Substitutions in a minibinder against a Thioalkalivibrio globin

The target, a globin from Thioalkalivibrio: MKRTLQPLCDKIGHERIKAVIHAFYGKLRSDAQLGHFFAHIEDFSSHEARISDFWYTAMGGRLEHPPQVDMVGKHFPLGIQDADIDRWLEHFRATTAEHLEPGLAEQWVFMAEGIAGRLRQIVVHHQLR

The starting binder, 63 residues long: MSDSEYRYKIFLDYIKIFGPRFIEFYVENALSEDFDFDDVEPENEEEREIYERAKRIIEERRR

The predicted pose of the binder on its target:
């Protein structure tokens, strides 16, 4: 029952976080259902770096300039549906499984499911009007 | 800024993204066992509720 002293950001490592995020965005951008949501992003390298830093920070990593939360939340604008969120999660699960030990992949997916839940609330809230 | 101040700000910001489940996750997976809030204070009622919940989890973890 003793909690580990090593934070998740160190168990996975910043470089593997970057690799997972890069591979994940590769899947999203090439997906026929999802790719159009990312057409507005001109500098994917910077975007991927910000998302990687976001996850590193969420997992206990310390950065001189941690990412702003509003920047992350603004990347899934109007028009996203539950089926798109489902597809997003499928890619996230596949990518983490491809790069990480099952236990670490499971922990990261758990956090991503939290984001997905928040996104579904935004979609429903927006559409209830 | 101190480590406590840094982590407190991240904690408050990221709850907005992940929801309340982030409190347990962050305390259990992202903070050291000796983390404290000695040099931070909640600025409003919303922060105080989060702060108090986090303090309870930290206490429980130390048992």
């Amino acid at each position: 029952m003793k909690r580990t002293l090593q934070p998740l950001c160190d168990k996975i490592g910043h470089e593997r976080i970057k690799a997972v995020i890069h591979a994940f965005y590769g899947k999203l951008r090439s997906d026929a259902q999802l790719g159009h949501f990312f057409a507005h992003i001109e500098d994917f390298s910077s975007h991927e770096a910000r998302i990687s830093d976001f996850w590193y920070t969420a997992m206990g990593g310390r950065l001189e300039h941690p990412p702003q939360v509003d920047m992350v939340g603004k990347h899934f604008p109007l028009g996203i549906q539950d089926a798109d969120i489902d597809r997003w999660l499928e890619h996230f699960r596949a990518t983490t499984a491809e790069h990480l030990e099952p236990g670490l992949a499971e922990q990261w997916v758990f956090m991503a499911e939290g984001i997905a839940g928040r996104l579904r609330q935004i979609v429903v809230h927006h559409q209830l009007r | 800024m101190s480590d406590s101040e840094y982590r407190y700000k991240i904690f408050l910001d990221y709850i907005k993204i992940f929801g309340p489940r982030f409190i347990e996750f962050y305390v259990e997976n992202a903070l050291s066992e000796d983390f404290d809030f000695d040099d931070v204070e909640p600025e409003n009622e919303e922060e105080r509720e989060i702060y108090e919940r986090a303090k309870r989890i930290i206490e429980e973890r130390r048992r």

The site centered on a hydrophobic patch of the target's helices, including F54, W55, A58, M111 and I115. It was bordered by a loop carrying G60, R62, P66 and V69, and by L5 and L8 near the target's N-terminus. The first two of the binder's three helices lay across this surface, presenting Y14, I17, F18, F22 and F25 to it.

All structures and binding effects here were computed, and none has been tested experimentally. Each candidate was made from, and compared with, the best design up to that point, called the parent.

1. With D13E, F25L and R61A applied, binding was predicted to weaken greatly. In the parent, the binder's D13 lay against target V69 and its F25 against target M111, while R61 in helix 3 had no stable partner. The candidate could not be placed reliably on the target. Losing the ring at position 25 may have mattered, but the three effects could not be separated.

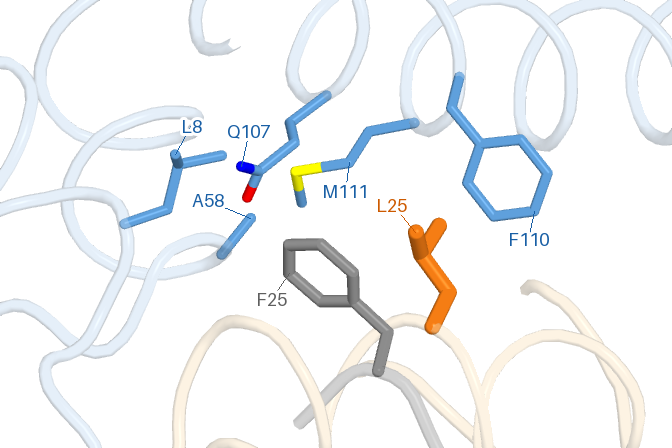
F25L near target L8, F110 and M111, with the old side chain gray, the new one orange and the target's residues blue. Throughout, dashed lines are the polar contacts of just the one model drawn; the text goes by what most predictions agree on, which may be fewer bonds.

2. Relative to the parent, I10K left the predicted association essentially unaltered. Isoleucine in helix 1 had rested on target P66, whereas lysine only grazed T57, P66, P67 and V69. The binder's Y14 also moved its hydrogen bond from the backbone of target F54 to that of A58. This position seemed to tolerate a long, charged side chain, but the parent was kept.

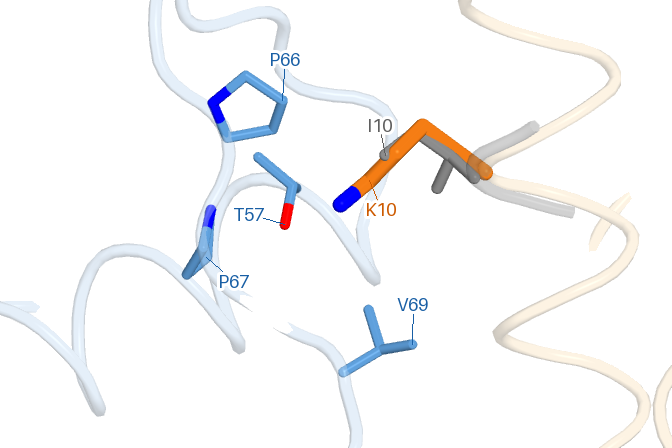
I10K with target T57, P66, P67 and V69.

3. I17M yielded a looser binder in the prediction. The isoleucine, late in helix 1, had fitted against target F54 and V69. Methionine kept F54 but traded V69 for M71, suggesting that a compact, branched side chain suited this spot better than a longer, flexible one.

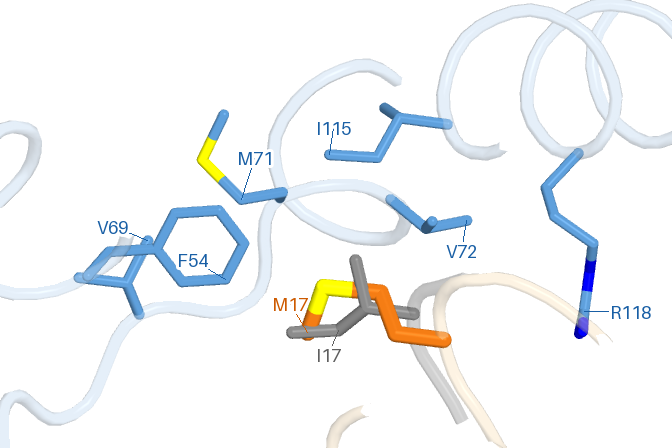
I17M among target F54, V69 and M71.

4. Together, K16Q, R21M and E33D made the design bind worse, as modeled. Binder position 16 kept its backbone hydrogen bond to target R118, and position 21 lost a faint contact with G114. In the loop after helix 2, D33 stayed on target L5 and added both a contact with T4 and a hydrogen bond to the L5 backbone. These contacts did not readily explain the decline.

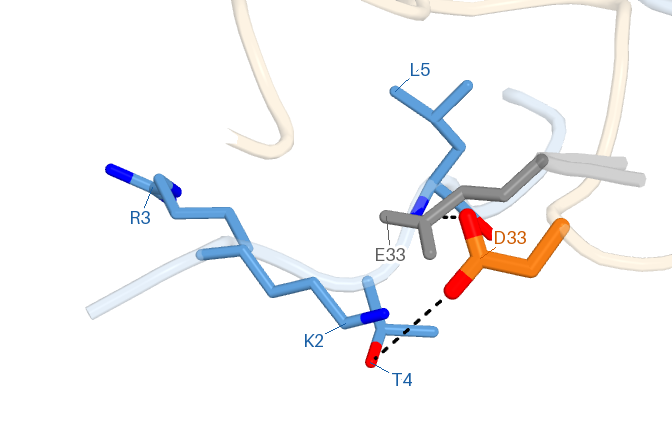
E33D beside target K2, R3, T4 and L5.

5. The F22E change was predicted to hurt binding severely. The phenylalanine in helix 2 had covered target M111, and with glutamate no dependable binding arrangement emerged. Putting a charge against a nonpolar surface would be costly, since the carboxylate must shed water without gaining a partner.

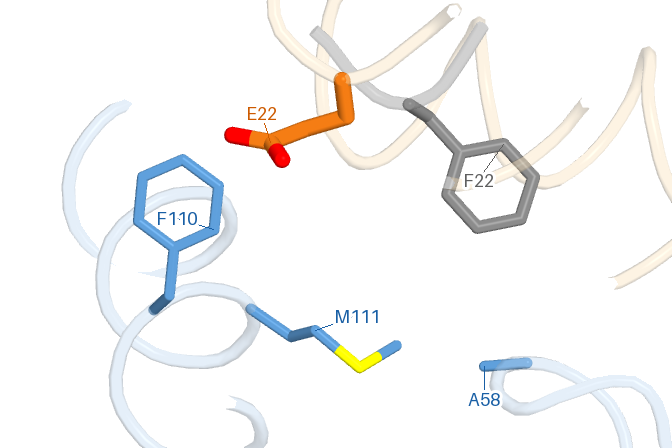
F22E with target A58, F110 and M111.

6. When Y6A, R7F and E28Q were applied, the modeled interaction weakened. The binder's Y6 had leaned on target R62 and P66 and hydrogen bonded to the L63 backbone, while its R7 bonded to the backbone of target G60. E28 had no lasting contact. The candidate's placement was uncertain, plausibly because neither alanine nor phenylalanine could supply those side-chain hydrogen bonds, though no substitution was tested alone here.

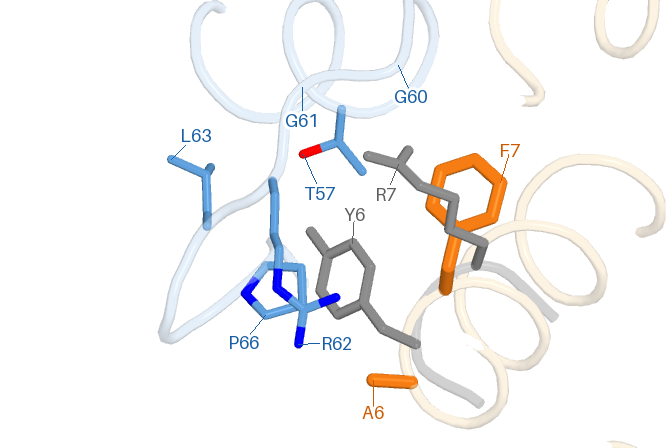
Y6A and R7F, laid onto the earlier design's pose, near target G60, R62, L63 and P66.

7. Compared with the parent, D13L, F25M and E33Y weakened the computed association. The binder's L13 left target V69 and only brushed P67. Its M25 kept target M111 and added F110, and its Y33 kept L5 and added R3. Reaching new residues did not make the combination better, and the cost could not be assigned to any one substitution.

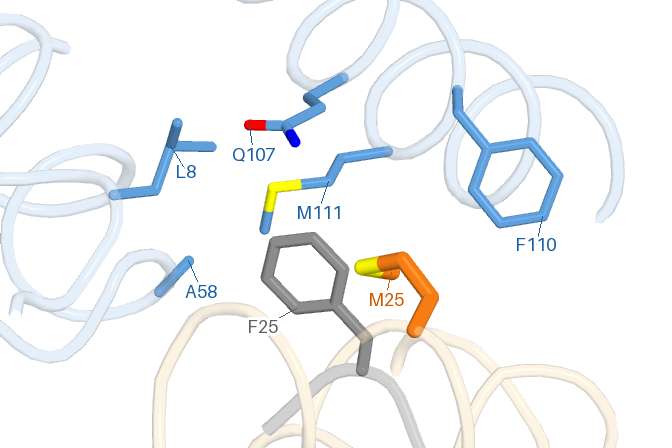
F25M with target L8, Q107, F110 and M111.

8. F22T gave a binder expected to hold the target more loosely. Where phenylalanine had met target M111, threonine offered a short, partly polar side chain, and the complex no longer settled into a credible arrangement. Even without a charge, a small residue seemed a poor replacement for the ring.

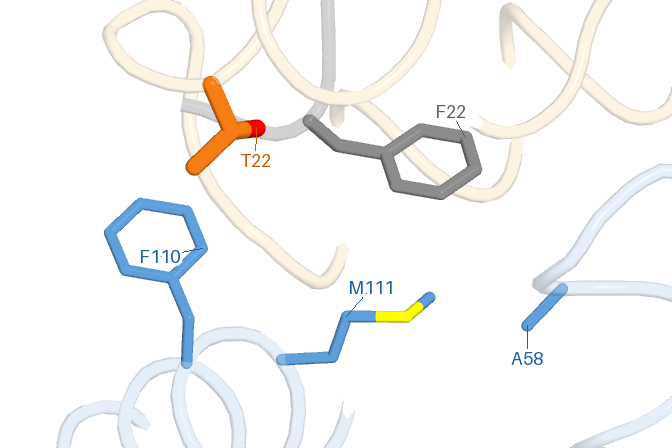
F22T near target A58, F110 and M111.

9. F22M made the design bind worse in the prediction, again with no trustworthy placement. Methionine is hydrophobic and fairly large, so nonpolar character alone was apparently insufficient opposite target M111. Taken with glutamate and threonine, this pointed to a need for phenylalanine's flat, rigid shape.

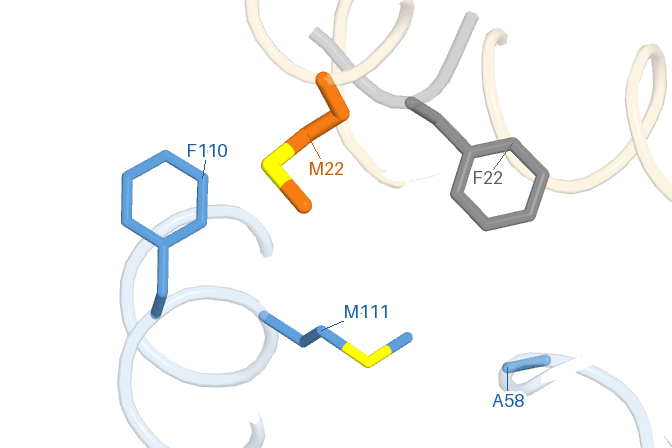
F22M alongside target A58, F110 and M111.

10. The D3Y change hurt predicted binding. At the start of helix 1, the aspartate had formed a salt bridge with target R62, which neutral tyrosine could not reproduce. The candidate's position on the target became uncertain, suggesting that the charge pair helped anchor this end of the helix.

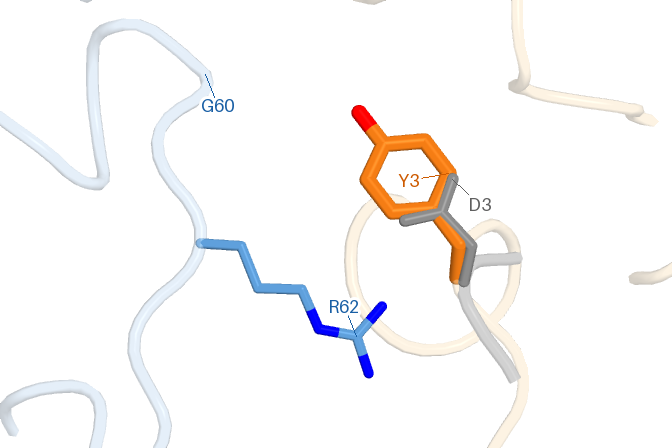
D3Y with target G60 and R62.

11. With S32P applied, binding was expected to strengthen, and this candidate became the parent. Neither serine nor proline, in the loop after helix 2, made a persistent contact with the target, so direct contacts did not explain the gain. Proline restricts the backbone and may have steadied the loop next to the binder's E33, which faced target L5.

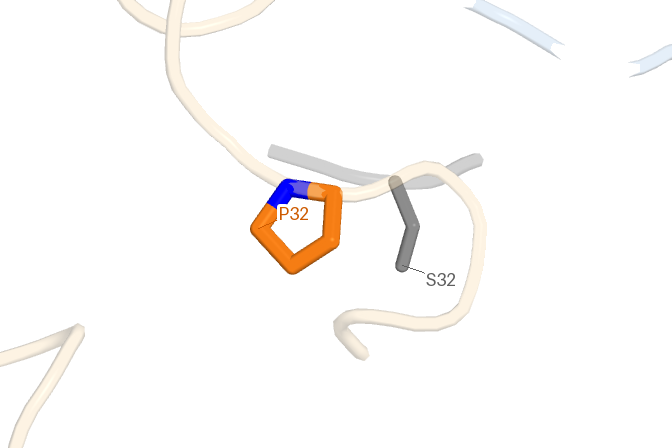
S32P, with no target residue close enough to be drawn.

12. Relative to the new parent, Y8F, I58L and R61Y strengthened the predicted association, and all three were carried forward. None of the original residues had a stable target contact, and the binder's F8 still had none. In helix 3, however, L58 now met target L5, and Y61 lay against target R3 and L5. Elsewhere, the binder's I17 gained target I115 and its R21 gained F110, while F22 lost F110 and G114. Nonpolar cover for the target's N-terminal segment was a plausible source of the gain, though no single substitution could be credited.

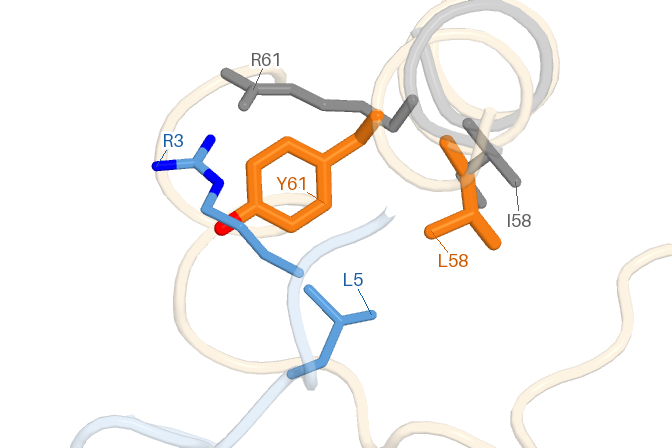
R61Y and I58L beside target R3 and L5.

13. R7L, D13S and Y26E yielded a far looser binder in the model. The binder's L7 could not make arginine's hydrogen bond to the target G60 backbone and only skimmed R62. Its S13 stayed on target V69, while E26 put a charge at the fringe of A58 and M111. The binder's R21 also lost target F110 and its N29 lost the hydrogen bond to Q107, although F22 regained F110 and G114. Either the missing bonds or the new charge could have contributed.

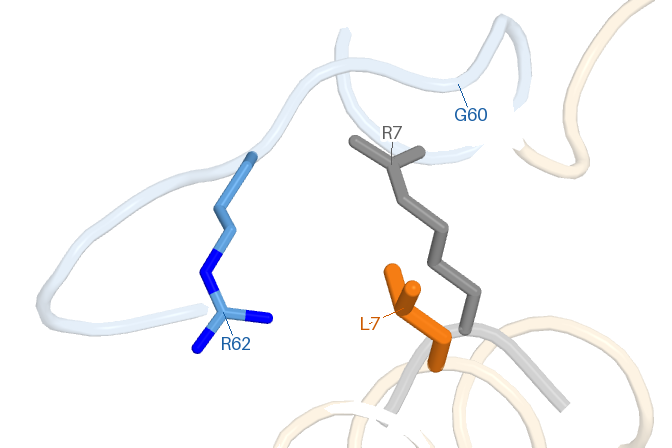
R7L with target G60 and R62.

14. E24K made the design bind better, by prediction, and joined the parent. This helix 2 position had no sustained target contact before or after the charge reversal. Elsewhere, the binder's I10 gained a contact with target T57, while Y14 lost a hydrogen bond to that residue. These shifts offered no clear explanation, and the benefit may have come from the binder's own charge balance.

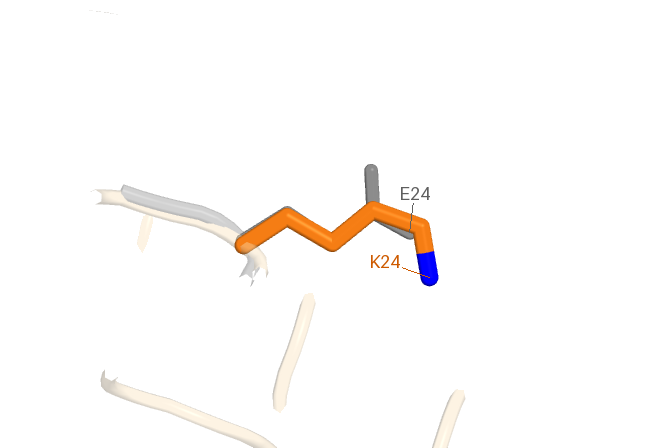
E24K, with no target residue near enough to be shown.

15. The R7E change was computed to hurt binding badly. Glutamate gave up the hydrogen bond to the target G60 backbone and formed a salt bridge with target R62. Meanwhile, the binder's D3 lost its own bridge to that arginine, and Y6 lost its hold on target R62 and L63. New hydrogen bonds from the binder's Y14 to T57 and A58, and from its K16 backbone to R118, did not compensate. The new salt bridge appeared to displace a better network.

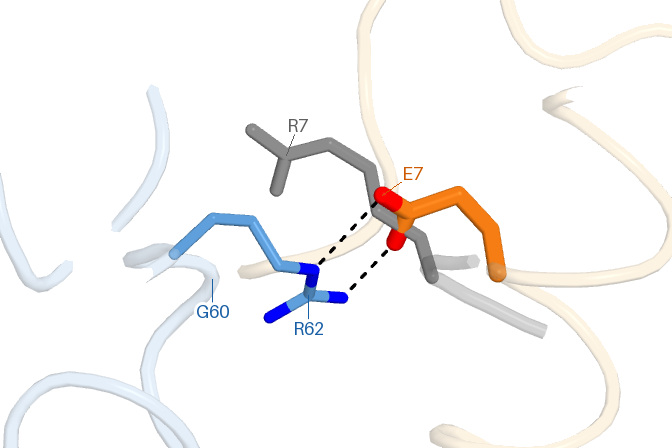
R7E next to target G60 and R62.

16. When D13V, F22W and R63D were applied, modeled binding weakened sharply. The binder's V13 lost target V69, and its terminal D63 lost light contacts with M1 and K2. W22 spread across target F110, M111 and G114, but the binder's F18 came away from W55 and A58. The larger ring may have pushed its neighbor off the central patch, although the other substitutions left this uncertain.

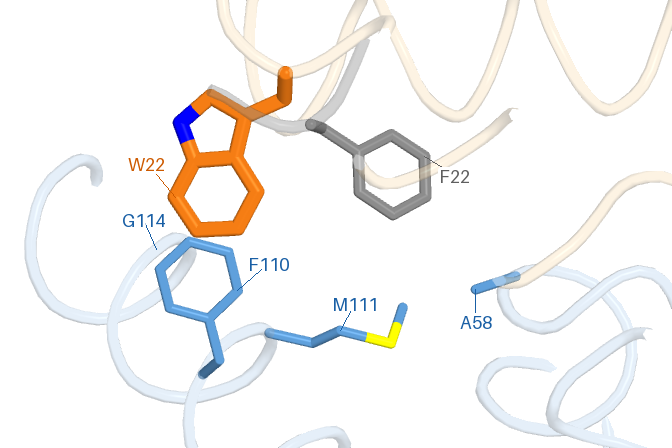
F22W with target A58, F110, M111 and G114.

17. Against the parent, R21T made no appreciable difference to the predicted association and was not kept. The helix 2 arginine had only glanced off target F110, and threonine made no regular contact. The binder's K16 backbone gained a hydrogen bond to target R118. Position 21 appeared to contribute little.

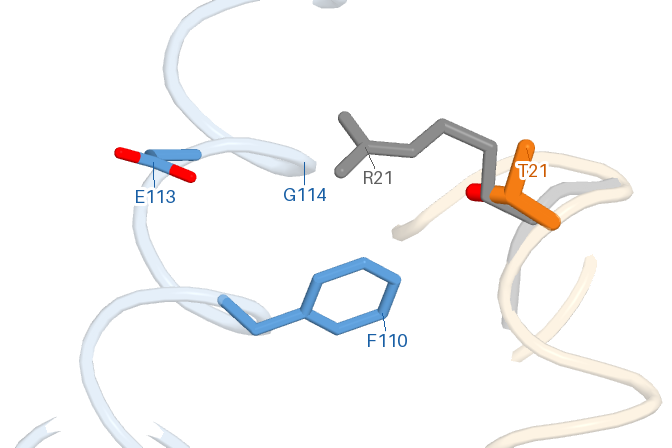
R21T near target F110, E113 and G114.

18. R62W in the binder yielded a much looser predicted complex. The arginine in helix 3 had touched target K2, and tryptophan extended this to R3 and L5. However, the binder's L58 lost target L5, and its E33 lost both T4 and the hydrogen bond to the L5 backbone. The bulky ring seemed to compete for a segment that was already well held.

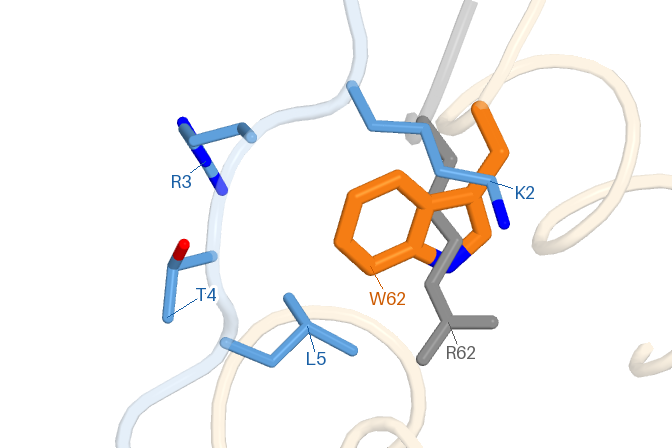
Binder R62W with target K2, R3, T4 and L5.

The best design overall was candidate 14, carrying Y8F, E24K, S32P, I58L and R61Y. It was predicted to bind far better than the start, with a confidently modeled interface.

The final sequence: MSDSEYRFKIFLDYIKIFGPRFIKFYVENALPEDFDFDDVEPENEEEREIYERAKRILEEYRR

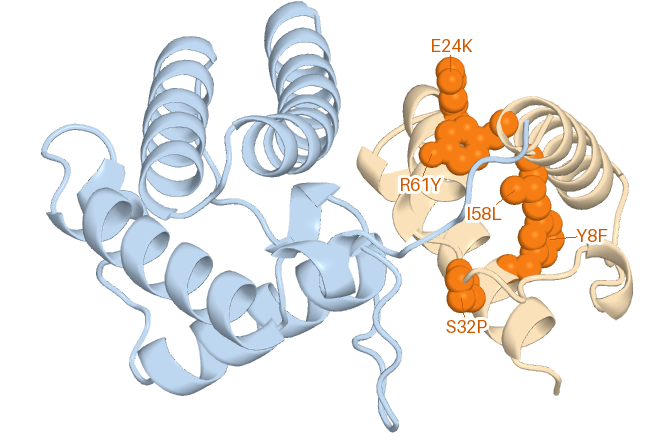
The final complex, with the target pale blue, the binder pale orange and the side chains that differ from the start as orange spheres.

The predictions favored a nonpolar center. At binder position 22, that meant phenylalanine against target M111, and at 17, isoleucine against target F54 and V69. The binder's Y14 and F18 covered the patch around target F54 and A58, and its N29 hydrogen bonded to L8 and Q107, though these three were never varied. F25 also lay on target M111 and was replaced only in combinations, both unfavorable.

At the target's G60 to P66 loop, the models preferred an acid at binder position 3 to pair with target R62, and arginine at 7 to bond to G60, with Y6 alongside. At the target's N-terminus, they favored the combination that put binder L58 and Y61 against L5 and R3, with E33 bonding to the backbone. Away from the interface, they preferred proline at 32 and lysine at 24, while positions 10 and 21 each tolerated the substitution tried.

The predictions argued against a charged, small or flexible residue at binder position 22, an acid at 7, and added bulk, such as tryptophan at 62, that won new contacts at the expense of its neighbors' existing ones.